# Binder substitutions against a DUF4336 protein

The target is a DUF4336 domain-containing protein from Betaproteobacteria.

Target sequence: MQGSARGWKVFDSQIPILTCEYSFGPGSATALAVGGSGGLVVVSPPCRVSEAVFDDLSSHGAVRALVASNAFHYLGMANWKAHFPDAALFAPAQSIARVEKHSRLSGIRPLAEATAITCPGVDLIDMPHYKTGEALVRIRTDRGIVWYVTDVIMNLPSLPSNPIIRTMFRMSRSAPGLKFNNIAPLFMMADKTAVRRWLADEFRKAPPRWLIAAHGDIVDFSANPNAQALFGV

Starting binder: GLREFRALLASVDDDSPAADFARNVAVFSYLVVEANGIDPDTPAGRRLVLDLAEAGTLSFFQTFHEIDPEDVAHIRRFFDRLRQ

Backbone model:
Amino acid sequence: MQGSARGWKVFDSQIPILTCEYSFGPGSATALAVGGSGGLVVVSPPCRVSEAVFDDLSSHGAVRALVASNAFHYLGMANWKAHFPDAALFAPAQSIARVEKHSRLSGIRPLAEATAITCPGVDLIDMPHYKTGEALVRIRTDRGIVWYVTDVIMNLPSLPSNPIIRTMFRMSRSAPGLKFNNIAPLFMMADKTAVRRWLADEFRKAPPRWLIAAHGDIVDFSANPNAQALFGV
Amino acid sequence: GLREFRALLASVDDDSPAADFARNVAVFSYLVVEANGIDPDTPAGRRLVLDLAEAGTLSFFQTFHEIDPEDVAHIRRFFDRLRQ
Repeated sequence: MQGSARGWKVFDSQIPILTCEYSFGPGSATALAVGGSGGLVVVSPPCRVSEAVFDDLSSHGAVRALVASNAFHYLGMANWKAHFPDAALFAPAQSIARVEKHSRLSGIRPLAEATAITCPGVDLIDMPHYKTGEALVRIRTDRGIVWYVTDVIMNLPSLPSNPIIRTMFRMSRSAPGLKFNNIAPLFMMADKTAVRRWLADEFRKAPPRWLIAAHGDIVDFSANPNAQALFGV
Repeated sequence: GLREFRALLASVDDDSPAADFARNVAVFSYLVVEANGIDPDTPAGRRLVLDLAEAGTLSFFQTFHEIDPEDVAHIRRFFDRLRQ
């Protein structure tokens, strides 16, 4: 009874877009599966999952691709590849070496090569100005644009409980609420200012209605338009 | 002082992202120990700083990142090098 995830929730049935909360020891994240006529792309594959989680996802479509969303969300990659051996593997270019080493996989391709296996309207974007890589997933739906982010932005309802980490998050203003992760520049980003400017530009070009965070609660910008202020708009 | 402590942190030949983060948590821990009235430049104070920094680094990664036993061992080895 050691499953780390409850199973897949339907965020949008047409694409589809599905989410799955999972744990990795004391930590947790939300994984994304997105698809269309070509099959499903699983982003940040959940680790430590039961067979029922694989079966539940398979009922929504064939798994075509597995994406490590950055260099630090990879524990599910090997098990998912073993279960779906025909699935193609992707990661941000700068994440590939670390993910291959720690998952003991080979053949992981950069996100730029994923366009052939995504559905129309689904973009797996390799965020610029990182040292370790970070994916932004952008999905165009009839109801609005969805962003999926991993560690660049979090929406934690409360400060972390560990006293050192709590102080770090409080002092960096990285929680609670929808915040840039101001800790990430310490080891993940090459240029914090450039990352934030790029995100603001992408937001302005095609504003999302929703943001699905790997860490924290989903944001509906139509229900909370003041949250758009994070992006300077 | 802090300058000498930063030099110690830099003396470990490890340019990994985990080591970069660990060094920053160590500086933060140095300042916290000092602010709580403990001299971080004594052998006991330094040991406390490094123990707190190791715990904080591991706790942060285990809370927000998917790390494996090799990562845990890498972080522990980094701090062991600083202790000797």

Every structure and change in binding here is predicted, not measured.

## 1. F64V

The first candidate, F64V, scores level with the start. In the binder's third helix, valine keeps the backbone hydrogen bonds to target H73 and H215 but no longer reaches M154, L156 or P160. New contacts elsewhere, including binder H65 with target D151, may compensate. The start remains the running best.

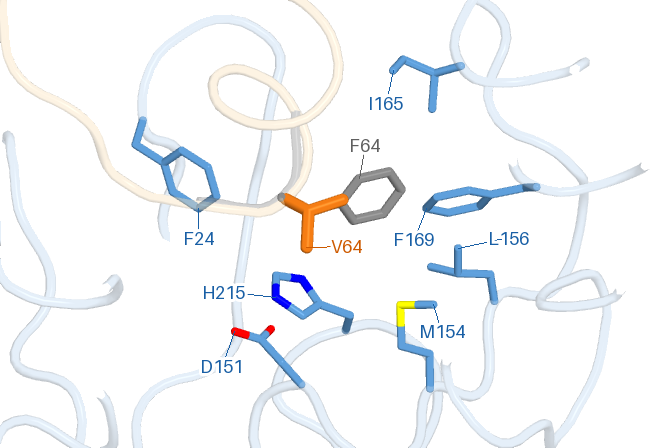
F64V near target M154, L156, F169 and H215, with the old side chain gray, the new one orange and target residues blue. Each close-up shows one of several predicted models, with close polar atoms joined by dashes; the text goes by what most predictions agree on, which may be fewer bonds.

## 2. A55D

A55D brings a large predicted gain. The alanine, also in helix 3, has no lasting contact with the target, whereas aspartate hydrogen-bonds to target N162. Giving that loop amide a partner probably helps, as may new hydrophobic contacts from binder V25 and V32 to target M168 and I164. This becomes the running best.

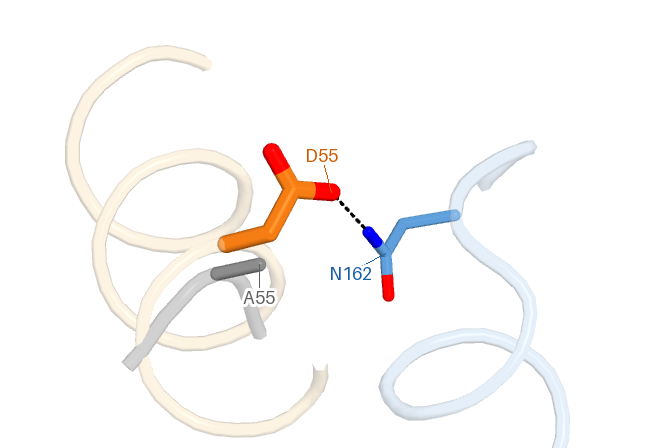
A55D beside target N162.

## 3. F21W and E66M

Together, F21W and E66M score far below the running best. In helix 2, tryptophan retains target F187 but loses I183 and L186. In the loop after helix 3, methionine gives up glutamate's hydrogen bonds to target Y22 and the F72–L75 stretch, and simply rests against F72. The binder sits differently on the target, and either substitution could be responsible.

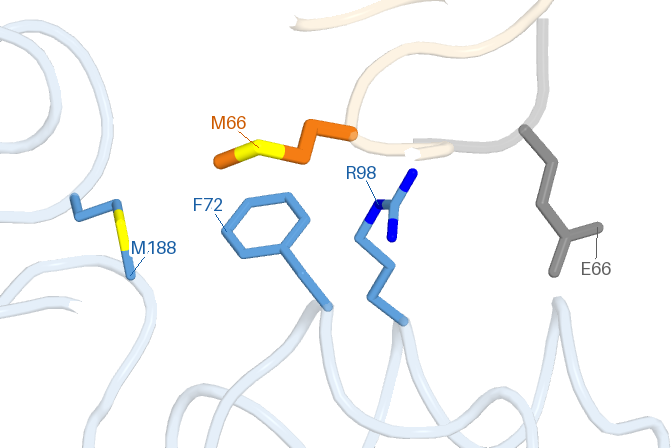
E66M with target F72, R98 and M188, the old binder overlaid on the new pose.

## 4. F28T and D68E

With F28T and D68E, the candidate is expected to be a stronger binder. In helix 2, F28 touches only target M168, while threonine meets I164 and T167 too, perhaps fitting that target helix more neatly. In the binder's loop, the longer E68 leaves target H102, hydrogen-bonds to Y74 and lies against L75. The credit cannot be divided, and both substitutions carry forward.

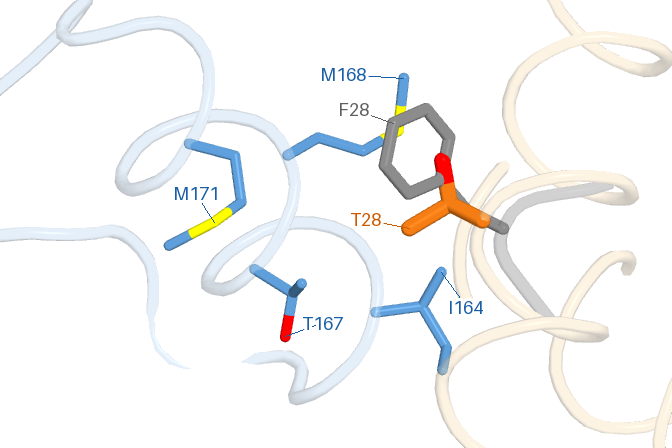
F28T among target I164, T167, M168 and M171.

## 5. Q62I and I67V

Q62I with I67V leaves predicted binding essentially unchanged. Position 62, in helix 3, still touches target P26 and bonds to G27 through its backbone, which needs no particular side chain. Loop position 67 only grazes the target before and after. Neither substitution is kept.

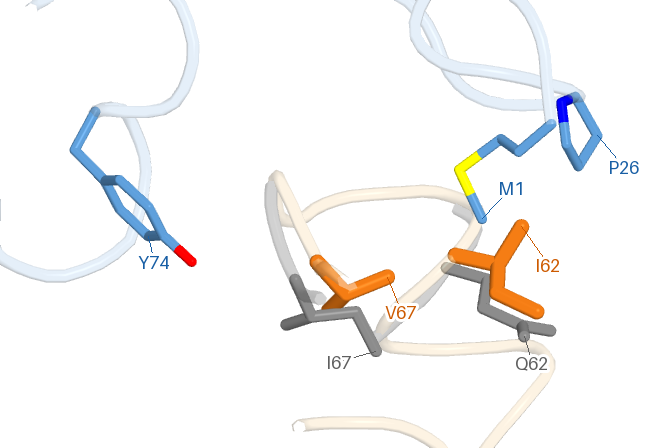
Q62I and I67V with target M1, P26 and Y74.

## 6. E66Q

E66Q gives a predicted loss. Glutamine still hydrogen-bonds to target Y22 and the L75 backbone, but the bonds to F72, H73 and Y74 disappear. The two side chains are nearly the same size, so this site probably favors the charged carboxylate, which accepts hydrogen bonds on both oxygens. E66 stays.

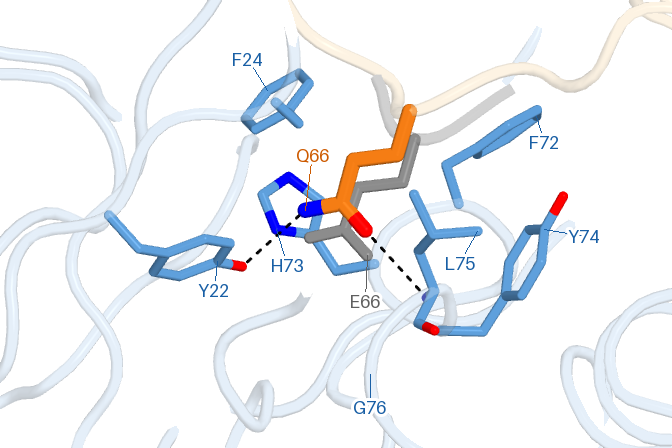
E66Q amid target Y22, F24 and F72 through G76.

## 7. F21L and T28F

A large predicted loss follows from F21L and T28F. Leucine abandons the target patch of I183, L186 and F187 and merely brushes F72. The binder shifts, and the restored F28 meets target I183 and L186 instead of I164 and T167. Earlier designs accommodate F28, which casts suspicion on the missing ring at 21, though this pair cannot prove it.

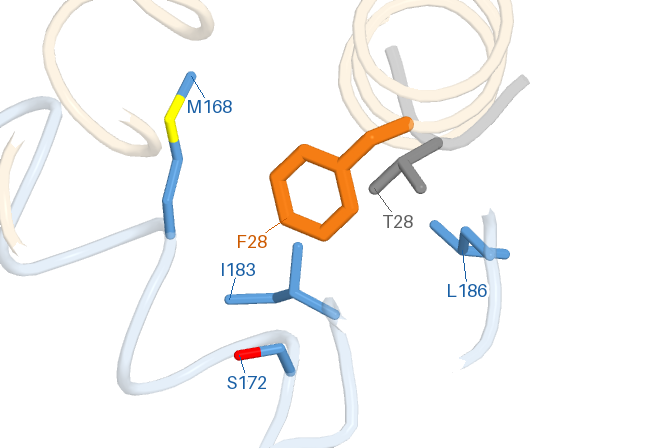
T28F with target M168, S172, I183 and L186, the old binder superimposed on the new pose.

## 8. H65R

The loop substitution H65R scores below the running best. Arginine keeps histidine's contacts with target F72, F187 and M188 and adds a salt bridge to D151, while binder F61 loses target F187. Placing a long, charged side chain among hydrophobic neighbors may cost more than the salt bridge repays.

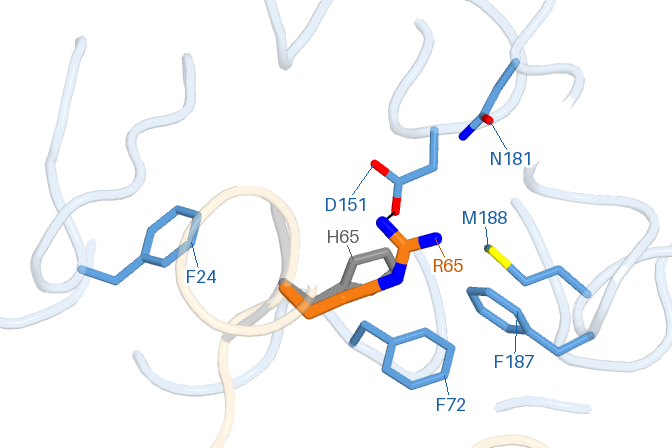
H65R near target F72, D151, F187 and M188.

## 9. F21K and T63L

The candidate carrying F21K and T63L is expected to be a much weaker binder. Lysine leaves phenylalanine's hydrophobic patch for target F72 and M188 as the binder moves. In helix 3, L63 meets target P26 and I165, whereas threonine makes only glancing contacts. A charge plausibly suits the old patch poorly, but its effect is not isolated.

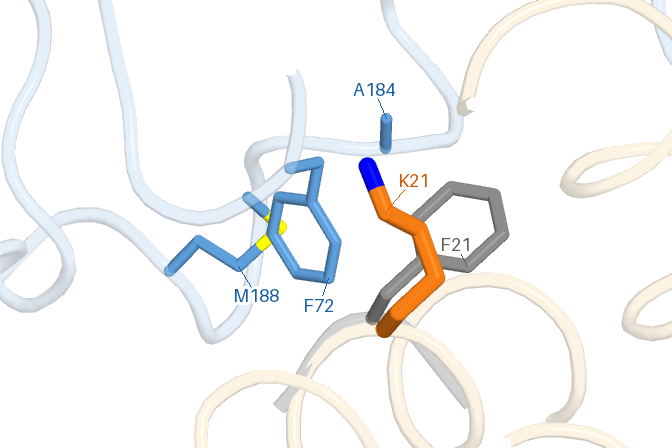
F21K with target F72, A184 and M188, the old binder laid over the new pose.

## 10. V32N and E66M

V32N plus E66M scores far below the running best. In helix 2, asparagine preserves valine's contacts with target I164 and T167 and adds a hydrogen bond to T167. Methionine, however, hardly engages the target's F72–L75 stretch. Losing glutamate's hydrogen bonds is the likelier cause, given E66Q.

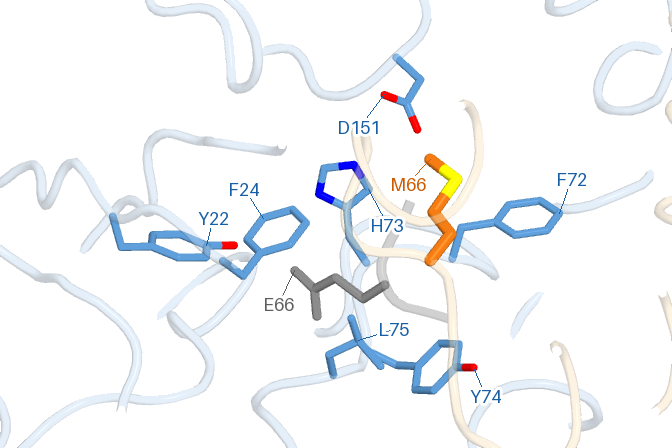
E66M beside target Y22, F24 and F72 through L75.

## 11. F21Y and F64I

Combining F21Y and F64I produces a large predicted loss. Tyrosine trades target L186 for M168, while isoleucine keeps its backbone bonds but loses M154, L156, P160 and F169. Binder E66 also drops its bond to target H73. Since valine is tolerated at 64 in the starting design, the added hydroxyl at 21 may matter, although isoleucine could fit differently.

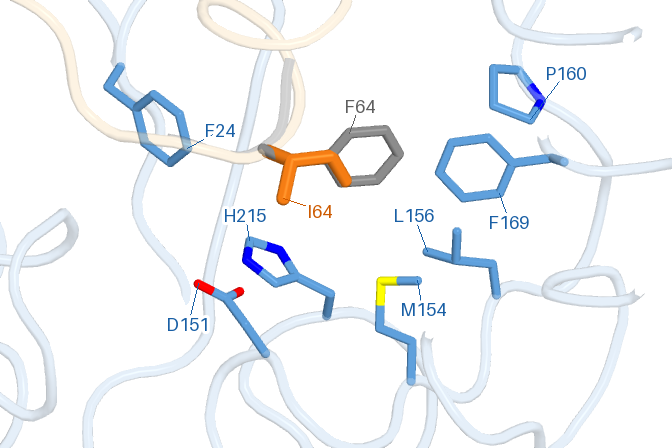
F64I near target M154, L156, P160, F169 and H215.

## 12. Q62W and E66T

Q62W and E66T are expected to make a weaker binder. Tryptophan maintains glutamine's contacts with target P26 and G27. Threonine touches target F24 and L75 but makes none of glutamate's hydrogen bonds, probably because it is short and uncharged. That again points toward position 66.

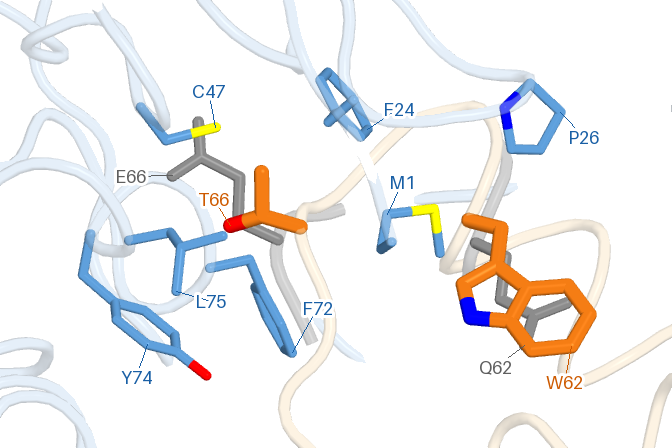
E66T and Q62W with target F24, P26, F72, Y74 and L75.

## 13. Q62L and I67L

For Q62L with I67L, the result is a large predicted loss. Position 62 holds on to target P26 and G27, and position 67 stays at the fringe, near Y74 and L75. The contacts resemble those of candidate 5 and do not explain the drop.

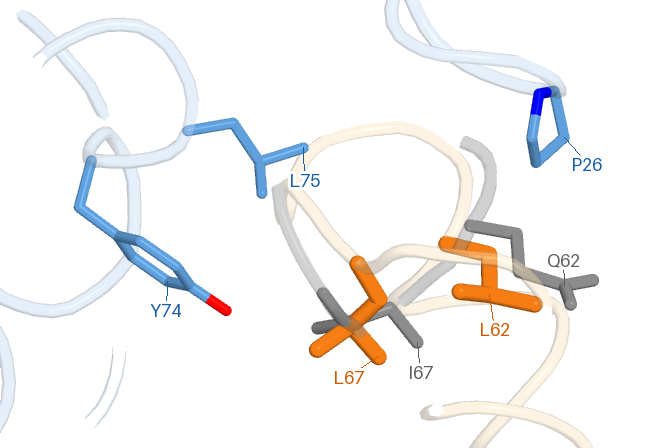
Q62L and I67L beside target P26, Y74 and L75.

## 14. A18L and H65M

A18L with H65M scores above the running best. In helix 2, leucine skims target F72, where alanine has no steady partner. Methionine keeps target F72 and exchanges F187 and M188 for D151, while binder F21 gains target M168. Better hydrophobic fit around F72 is one possible reason, with neither substitution tested alone. Both are kept.

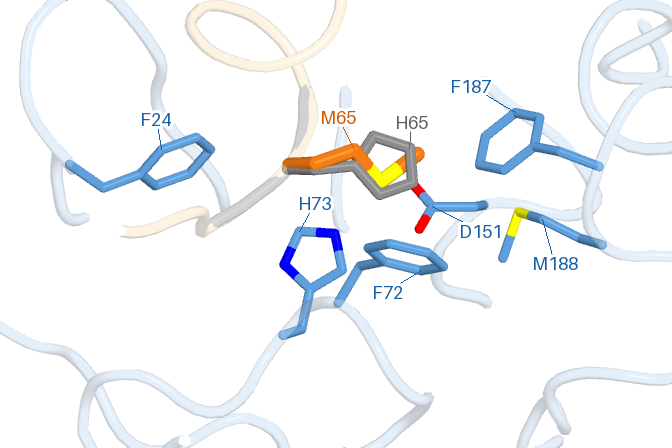
H65M among target F72, D151, F187 and M188.

## 15. F21V and G56F

F21V and G56F yield a large predicted loss. The small valine reaches only target A184 and F187, giving up I165, M168, I183 and L186. In helix 3, phenylalanine replaces a glycine lying near target N162 and I165 and presses against I164 and M168. Binder V25, T28 and S29 lose contacts with that target helix, so crowding may compound the lost ring at 21.

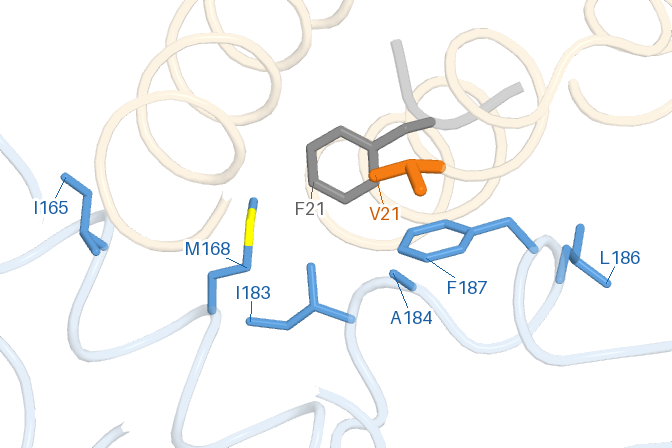
F21V with target I165, M168, I183, A184, L186 and F187.

## What this target wants

The best design is candidate 14, carrying A18L, F28T, A55D, H65M and D68E. It scores far above the start, and its interface is predicted with confidence.

Final binder: GLREFRALLASVDDDSPLADFARNVAVTSYLVVEANGIDPDTPAGRRLVLDLAEDGTLSFFQTFMEIEPEDVAHIRRFFDRLRQ

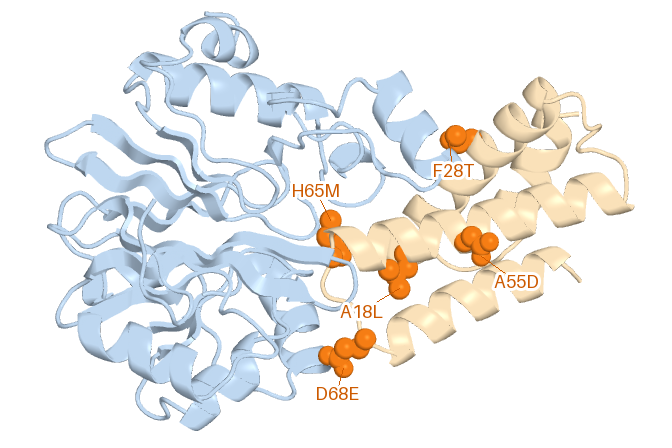
The final complex, with the target pale blue, the binder pale orange and side chains that differ from the start as orange spheres.

The predictions favor a hydrophobic face beside a polar anchor. Binder F21, supported by F60 and F61, covers the patch around target F187, while binder E66 hydrogen-bonds to target Y22 and F72–L75. Every candidate replacing F21 or E66 scores lower, though F21 is never changed alone.

Around that core, the predictions favor aspartate at 55, although its bond to target N162 is not a steady feature of the final model. They also favor T28 paired with E68, and L18 paired with M65. Valine at 64 is tolerated, as is I62 with V67. They argue against arginine at 65, leucines at both 62 and 67, and even a close, uncharged mimic of glutamate at 66.